Nanobody substitutions against a PepSY domain-containing protein

The target is a PepSY domain-containing protein from Gammaproteobacteria, possibly one domain of a longer chain. The site is a face of beta strands that mixes hydrophobic and positively charged side chains. All structures and binding outcomes here are model predictions, and none comes from an assay.

Target sequence: MKTLIKYLCIVFLLMVSRNIYAAPVNISQQQAASIAQQVNAGRVLGVKRKGDTYQVKILLGNGEVKIIQVDVSSGKIK

Starting nanobody: QVQLVESGGGLVQAGGSLRLSCAASGSLLGANFVGWYRQAPGKQRELVAAIFRDGSTYYADSVKGRFTLSRDNAKNTVYLQMNSLKPEDTAVYYCNVISDDDYWGQGTQVTVSS

Computed backbone of the complex, before any changes:
């Protein structure tokens, strides 16, 4: 019992310490598409990176095609 | 880079038919979107018909039952069969393909006389 608890604590500490050195990670194009769909229900036609934003083209249910800009680093819609 | 060339436009009387072609310089397999827009004088561009990556299709309500979108993957070509044409179908028709980038053709004029 004490030996198993010791190994579980070690595994937990290793998982936590991996996060300490993680570099900032930009969101992916797939994540940007998902974020844009949460705000505007529709079908994603494509995602293109333009500088610090993803431009997500969405076909809405009414037939309108809209471009949603998503910040590459934060995922915020601009 | 993919280049798109539209053809098949022209002048036709109401009730007539035209078949538009969009020839691509590269493979259309794996494209997220392959479709046709149109823009009439003084109006905004509208999506007319599309085929999505999963094989599903879209048609604008104004063209349902009259227009049929198809493609020939061996020829890297997409077609828009337009039947029962009306004067309100008069527009420049644009082919659009979205894959690694967003590609547009130059447009082909369709004019439907009454």
């Amino acid at each position: 019992m004490k030996t198993l608890i010791k190994y579980l604590c070690i595994v937990f500490l290793l998982m936590v310490s991996r996060n300490i050195y993680a570099a900032p990670v930009n969101i992916s194009q797939q994540q940007a598409a998902s974020i844009a769909q949460q705000v505007n229900a529709g079908r994603v036609l494509g995602v293109k990176r333009k500088g610090d934003t993803y431009q997500v083209k969405i076909l809405l249910g009414n037939g309108e095609v809209k471009i949603i800009q998503v910040d590459v680093s934060s995922g915020k819609i601009k | 880079q993919v280049q798109l060339v539209e053809s098949g436009g022209g002048l036709v009387q109401a009730g007539g038919s035209l078949r538009l072609s969009c020839a691509a310089s590269g493979s259309l397999l794996g494209a997220n979107f392959v479709g046709w827009y149109r823009q009439a004088p003084g109006k905004q561009r509208e999506l007319v018909a599309a085929i999505f990556r999963d094989g599903s299709t879209y048609y604008a309500d104004s063209v349902k039952g009259r227009f049929t979108l198809s493609r020939d993957n061996a020829k890297n070509t997409v077609y828009l069969q337009m039947n029962s044409l009306k004067p309100e179908d008069t527009a420049v028709y644009y082919c659009n393909v979205i894959s690694d980038d967003d590609y547009w053709g130059q447009g082909t004029q369709v004019t439907v006389s009454s």

Numbering is sequential along each chain rather than by an antibody scheme. Initially, binder F33, F52 and I98 gather on target L45, while binder L47, F52 and Y58 lie against target L59. Binder D54, D101 and D102 form salt bridges with target R43, K48 and K57, respectively. Every substitution is in the binder, made on the best design so far, called the reference.

1. With D to G at position 54, Y to S at 58, I to L at 98 and D to G at 102, the mutant ranks worse. It has no reliable pose. The glycines remove the charges that paired with target R43 and K57, plausibly a cost on this basic surface.

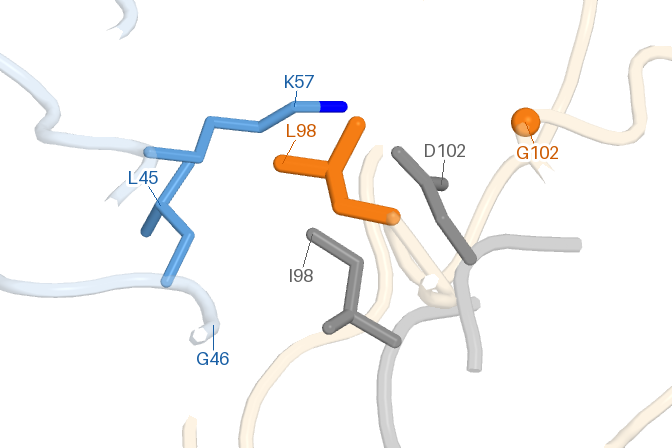
Binder I to L at 98 and D to G at 102 on the earlier pose, with old side chains gray, new ones orange and target L45, G46 and K57 blue. Here and below, any dashes link polar atoms that lie close in one sampled model; the text goes by what most predictions agree on, which may be fewer bonds.

2. Changing S to D at position 56, Y to H at 58, I to H at 98 and D to P at 101 is predicted to impair binding. The model cannot place this mutant confidently. Histidines may cover target L45 and L59 less well, and proline cannot keep the salt bridge to target K48.

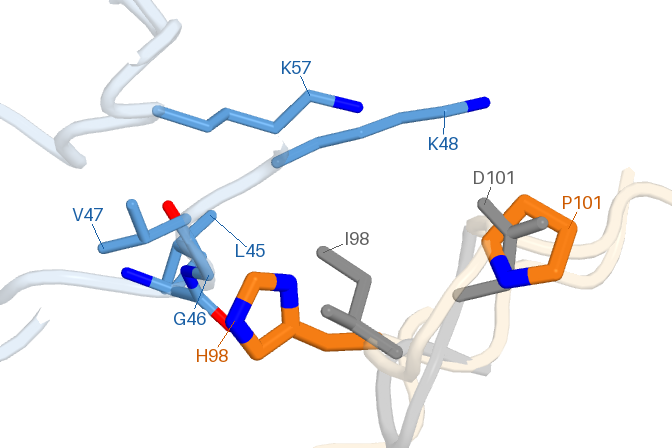
Binder I to H at 98 and D to P at 101 on the earlier pose, near target L45, K48 and K57.

3. For F to N at position 33, S to A at 56, I to Y at 98 and D to E at 102, predicted affinity increases greatly, and this mutant becomes the reference. In CDR3, where isoleucine met only target L45, Y98 spreads over target G46, V47, K48, Q55, K57 and I67 and forms a backbone hydrogen bond with V47. Glycine's lack of a side chain probably leaves room for the ring. In CDR1, N33 still contacts target L45 and adds hydrogen bonds to the V44 and L45 backbone. Binder E102 keeps the bridge to target K57, which gains hydrogen bonds from binder Y37 and N96, and binder D100 bonds to target Q29. These gains apparently outweigh losing the hydrogen bond from position 56 to target R43 and the bridge from binder D101 to target K48, though no substitution is isolated.

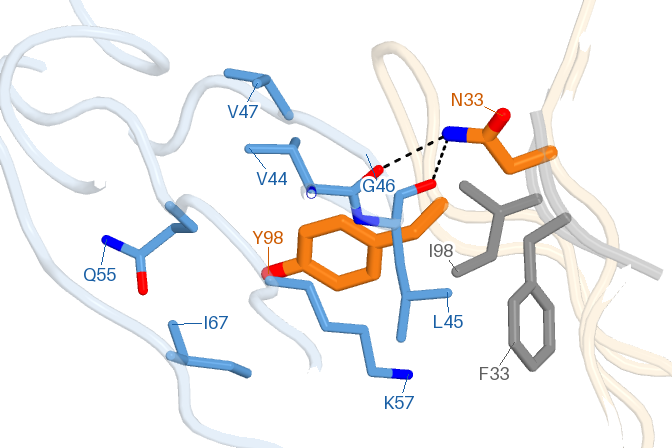
Binder I to Y at 98 and F to N at 33, with target V44 to V47, Q55, K57 and I67.

4. Together, F to Y at position 52, Y to T at 58, Y to D at 98 and D to T at 100 are predicted to destabilize the complex severely. No dependable pose emerges. Aspartate lacks the broad ring that covered the target around G46, and threonine offers target L59 less surface.

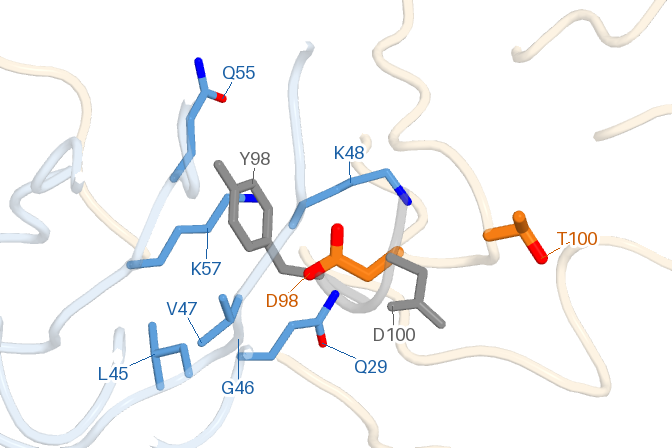
Binder Y to D at 98 and D to T at 100, with target Q29, L45 to K48 and K57.

5. The predicted effect of A to V at position 50, Y to R at 98, S to A at 99 and D to F at 100 is strongly negative. The pose is uncertain, but arginine may be repelled by target K48 and K57, and phenylalanine cannot supply the side-chain hydrogen bond to target Q29.

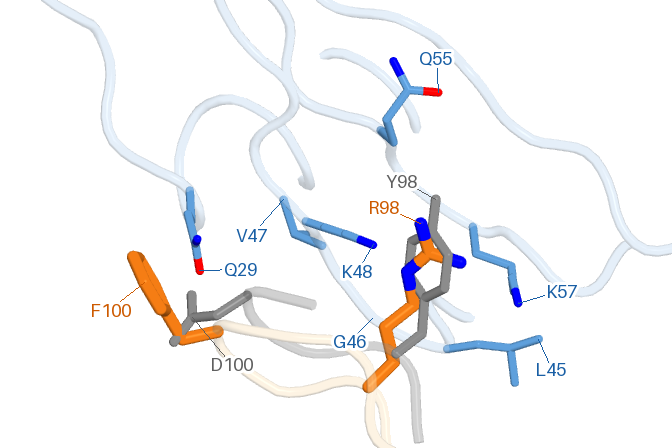
Binder Y to R at 98 and D to F at 100, with target Q29, K48 and K57.

6. A mutant with L to I at position 28, G to N at 30 and S to L at 99 ranks worse. The two CDR1 positions make no lasting target contact, and L99, like serine, only grazes the target. Binder D100 trades its backbone bond with target V47 for a bond to the R49 backbone. Binder N96 releases target K57, while E102 gains a bridge to target K48. These mixed shifts do not clearly explain the loss.

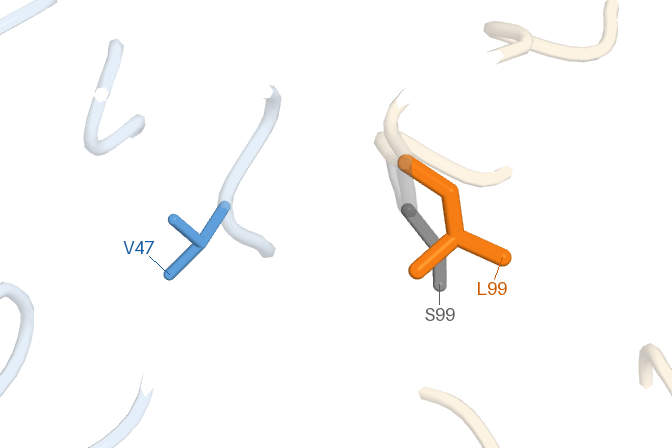
Binder S to L at 99 beside target V47.

7. After N to Y at position 33, D to E at 54, A to M at 56 and Y to F at 58, predicted affinity decreases sharply. Locally, much survives: E54 keeps the bridge to target R43, M56 rests against that arginine, and F58 covers target L59 and G63. However, Y33 contacts target L45 without asparagine's backbone bonds. Binder Y98 shifts toward L45, losing target K48, Q55 and its backbone bond with V47. The bulkier residue at 33 may disturb its seating.

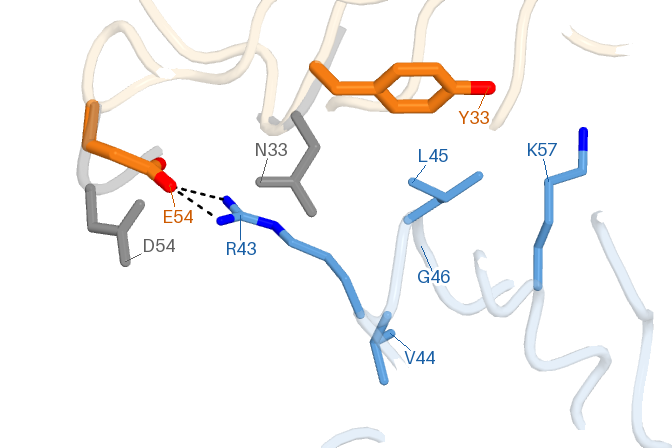
Binder N to Y at 33 and D to E at 54, with target R43 to G46 and K57.

8. Substituting Y to M at position 58, Y to K at 98, S to L at 99 and E to D at 102 is predicted to impair binding greatly. The binder has no settled placement. Rings that lay on target L59 and G46 are gone, and lysine brings positive charge toward target K48 and K57.

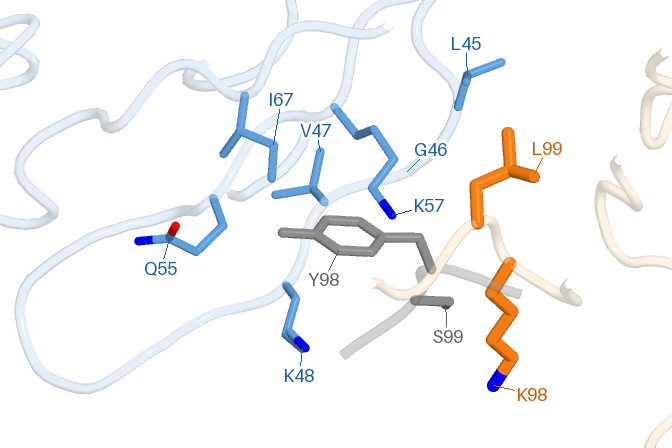
Binder Y to K at 98 and S to L at 99, with target L45 to K48 and K57.

9. The combination of A to E at position 50, F to V at 52 and E to D at 102 ranks far worse. Without a trustworthy pose, the cause is conjecture: glutamate puts charge near hydrophobic target L45, and valine may be too small to span target R43 and L45 as phenylalanine did.

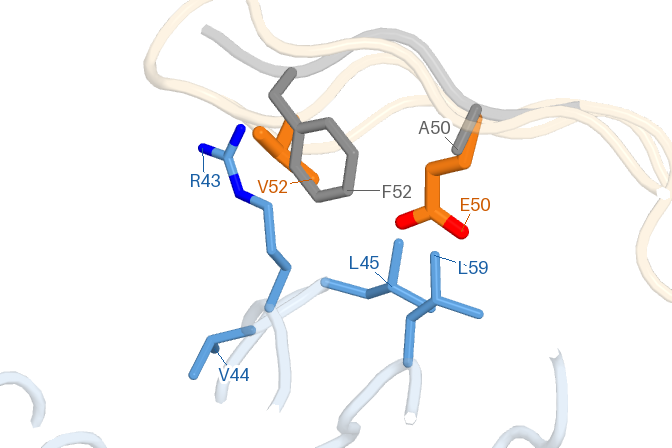
Binder F to V at 52 and A to E at 50 on the earlier pose, near target R43, L45 and L59.

10. With A to V at position 50, F to Y at 52, Y to H at 58 and E to I at 102, the predicted effect is negative. The nanobody adopts a different pose. Binder V50 meets target Q38, Y52 hydrogen-bonds to target Q37 and contacts N40 and A41, and H58 also lies on Q37. Uncharged I102 only brushes target S74 to K76. These contacts apparently do not make up for those left behind on target R43, L45, K57 and L59.

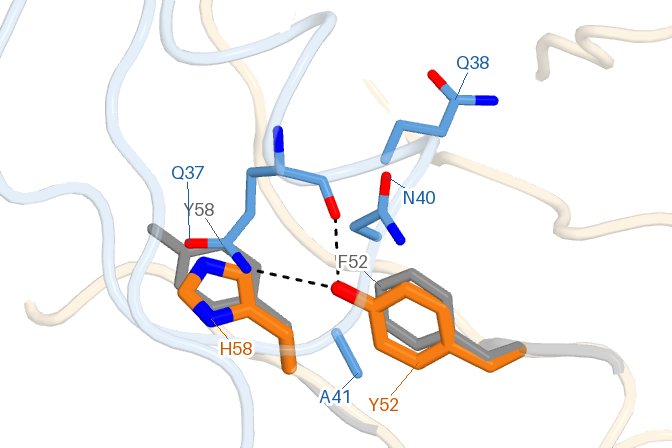
Binder F to Y at 52 and Y to H at 58, with the old binder overlaid on the new pose, near target Q37, Q38, N40 and A41.

11. Changing F to L at position 52, D to S at 54, N to D at 96 and D to Y at 101 is predicted to destabilize the complex greatly. No pose is convincing. Target R43 loses both its aromatic neighbor and its acidic partner in CDR2, a plausible cause.

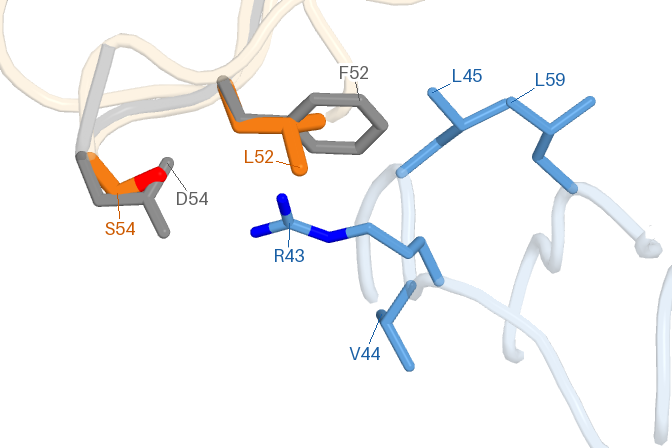
Binder F to L at 52 and D to S at 54 on the earlier pose, near target R43, L45 and L59.

12. For L to A at position 29, G to N at 30, N to F at 33 and Y to I at 98, predicted affinity falls steeply. Positions 29 and 30 stay off the target. F33 and I98, the starting residues, again contact only target L45, and the hydrogen bonds to target K57 and Q29 disappear. Since binder A56 and E102 remain, this suggests that the gain in mutant 3 depends on position 33, position 98 or both.

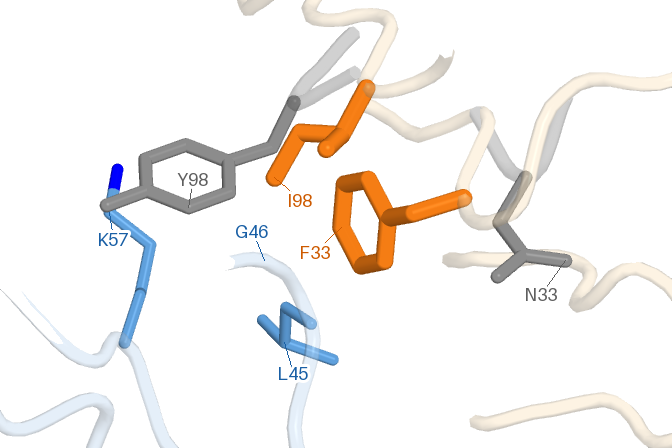
Binder Y to I at 98 and N to F at 33, with the old binder overlaid on the new pose, near target L45, G46 and K57.

13. A mutant carrying N to S at position 33, A to G at 50, D to G at 54 and Y to H at 98 ranks much worse. Its placement is unresolved. The bridge to target R43 cannot form, and histidine's smaller ring may not match tyrosine's coverage.

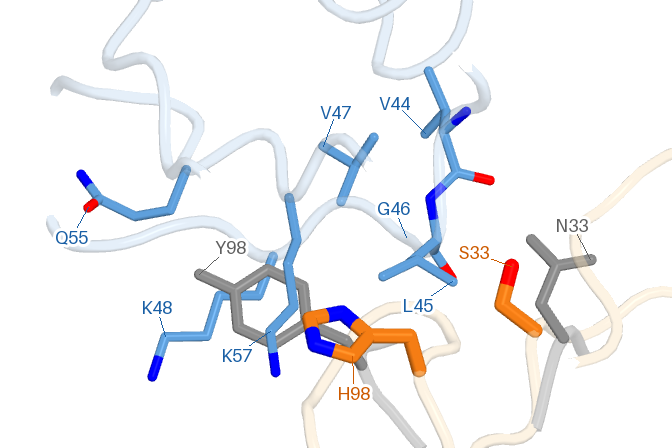
Binder Y to H at 98 and N to S at 33 on the earlier pose, near target V44 to K48 and K57.

14. Together, F to D at position 52, D to N at 54, Y to H at 58 and D to L at 101 have a large negative predicted effect. The model finds no firm pose. Moving CDR2's acid from 54 to 52 sacrifices the ring on target L45 and probably puts charge against that leucine.

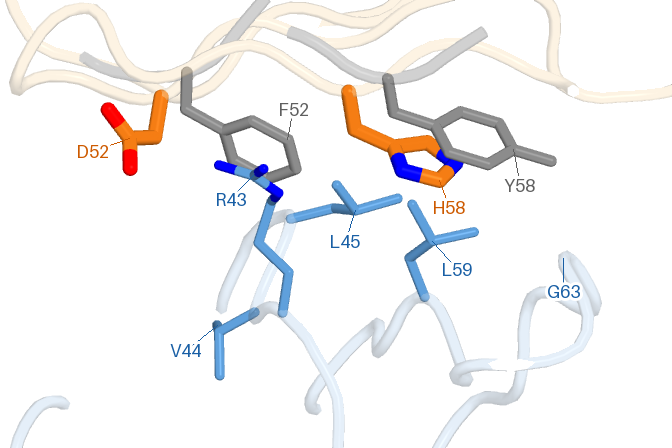
Binder F to D at 52 and Y to H at 58, with target R43, L45, L59 and G63.

15. With A to G at position 56, Y to I at 98 and E to D at 102, predicted affinity decreases greatly. The pose is again uncertain. Binder N33 is retained, so it does not suffice in this combination, which removes the ring at 98 and shortens the acid facing target K57.

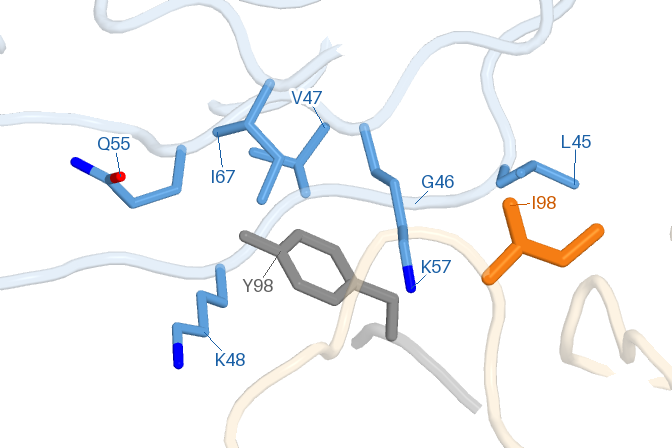
Binder Y to I at 98 on the earlier pose, near target L45 to K48 and K57.

16. The set of F to L at position 52, Y to L at 98 and E to D at 102 ranks far worse. No reliable arrangement appears. Leucine stays hydrophobic but lacks a flat face, suggesting that shape matters against target R43, L45 and G46, although the shorter acid may contribute.

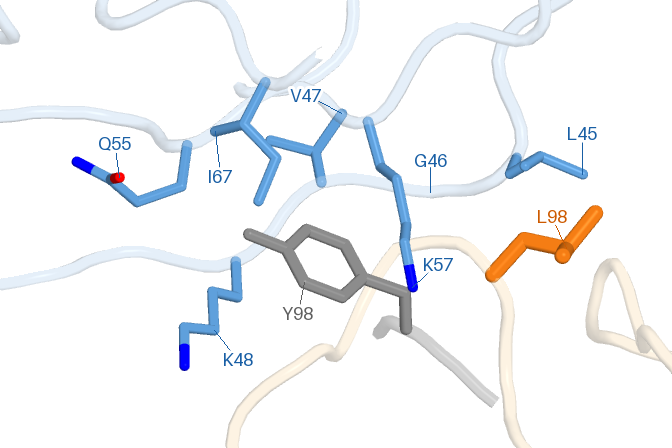
Binder Y to L at 98 on the earlier pose, near target L45 to K48 and K57.

17. Substituting L to I at position 28, V to L at 34 and S to L at 99 is predicted to improve binding, and this mutant becomes the reference. None of the new side chains holds a target contact, so the effect is probably indirect. Binder L47 and Y98 gain contact with target L45, and binder E102 bridges target K48 as well as K57. Binder N33 loses its bonds to the target backbone and N96 its bond to target K57, so these appear dispensable. Mutant 6 shares I28 and L99, which points to gaining L34, keeping G30 or both as the difference.

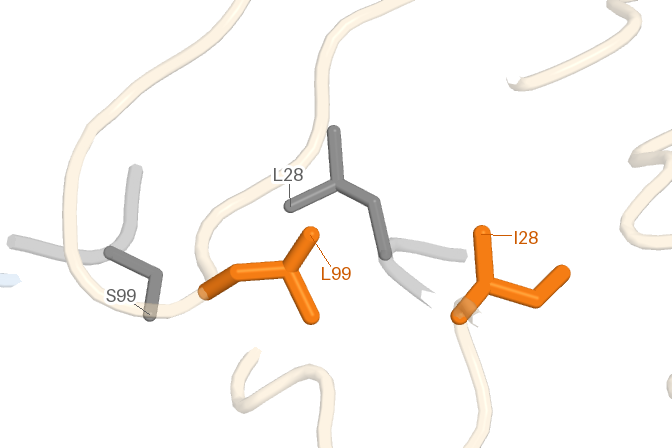
Binder S to L at 99 and L to I at 28, with the old binder overlaid on the new pose and no target residue close enough to draw.

Mutant 17 is the best overall, carrying the substitutions from mutants 3 and 17. It ranks far better than the start, and its predicted interface is moderately confident.

Final nanobody: QVQLVESGGGLVQAGGSLRLSCAASGSILGANNLGWYRQAPGKQRELVAAIFRDGATYYADSVKGRFTLSRDNAKNTVYLQMNSLKPEDTAVYYCNVYLDDEYWGQGTQVTVSS

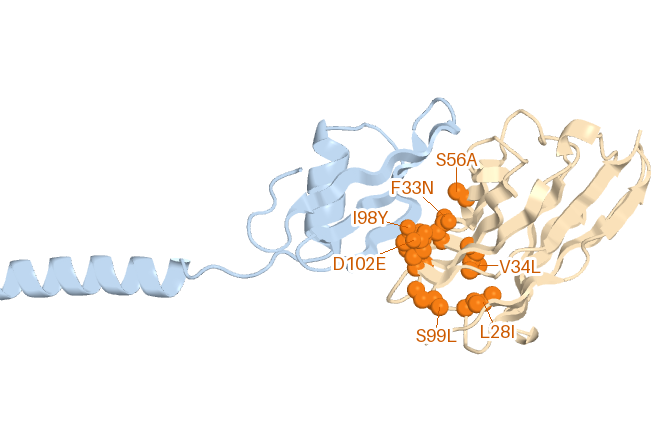
The final complex, with the target pale blue, the binder pale orange and side chains that differ from the start as orange spheres.

The predictions favor a binder that covers the target's hydrophobic strand residues and pairs acids with the surrounding positive charges. Tyrosine at binder position 98 lies across target L45, G46, V47 and K57. Binder F52 covers target R43 and L45, Y58 covers L59, and framework L47 contacts target L45, L59 and V65. Binder D54 pairs with target R43, E102 reaches K48 and K57, and framework Y37 hydrogen-bonds to K57. At position 33, compact asparagine against target L45 is favored over a ring.

The predictions disfavor charged or aliphatic replacements at binder positions 52 and 98, smaller residues at 58, removing the acid at 54, and shortening or removing the one at 102. Each preference comes from combined substitutions, so its individual weight remains uncertain.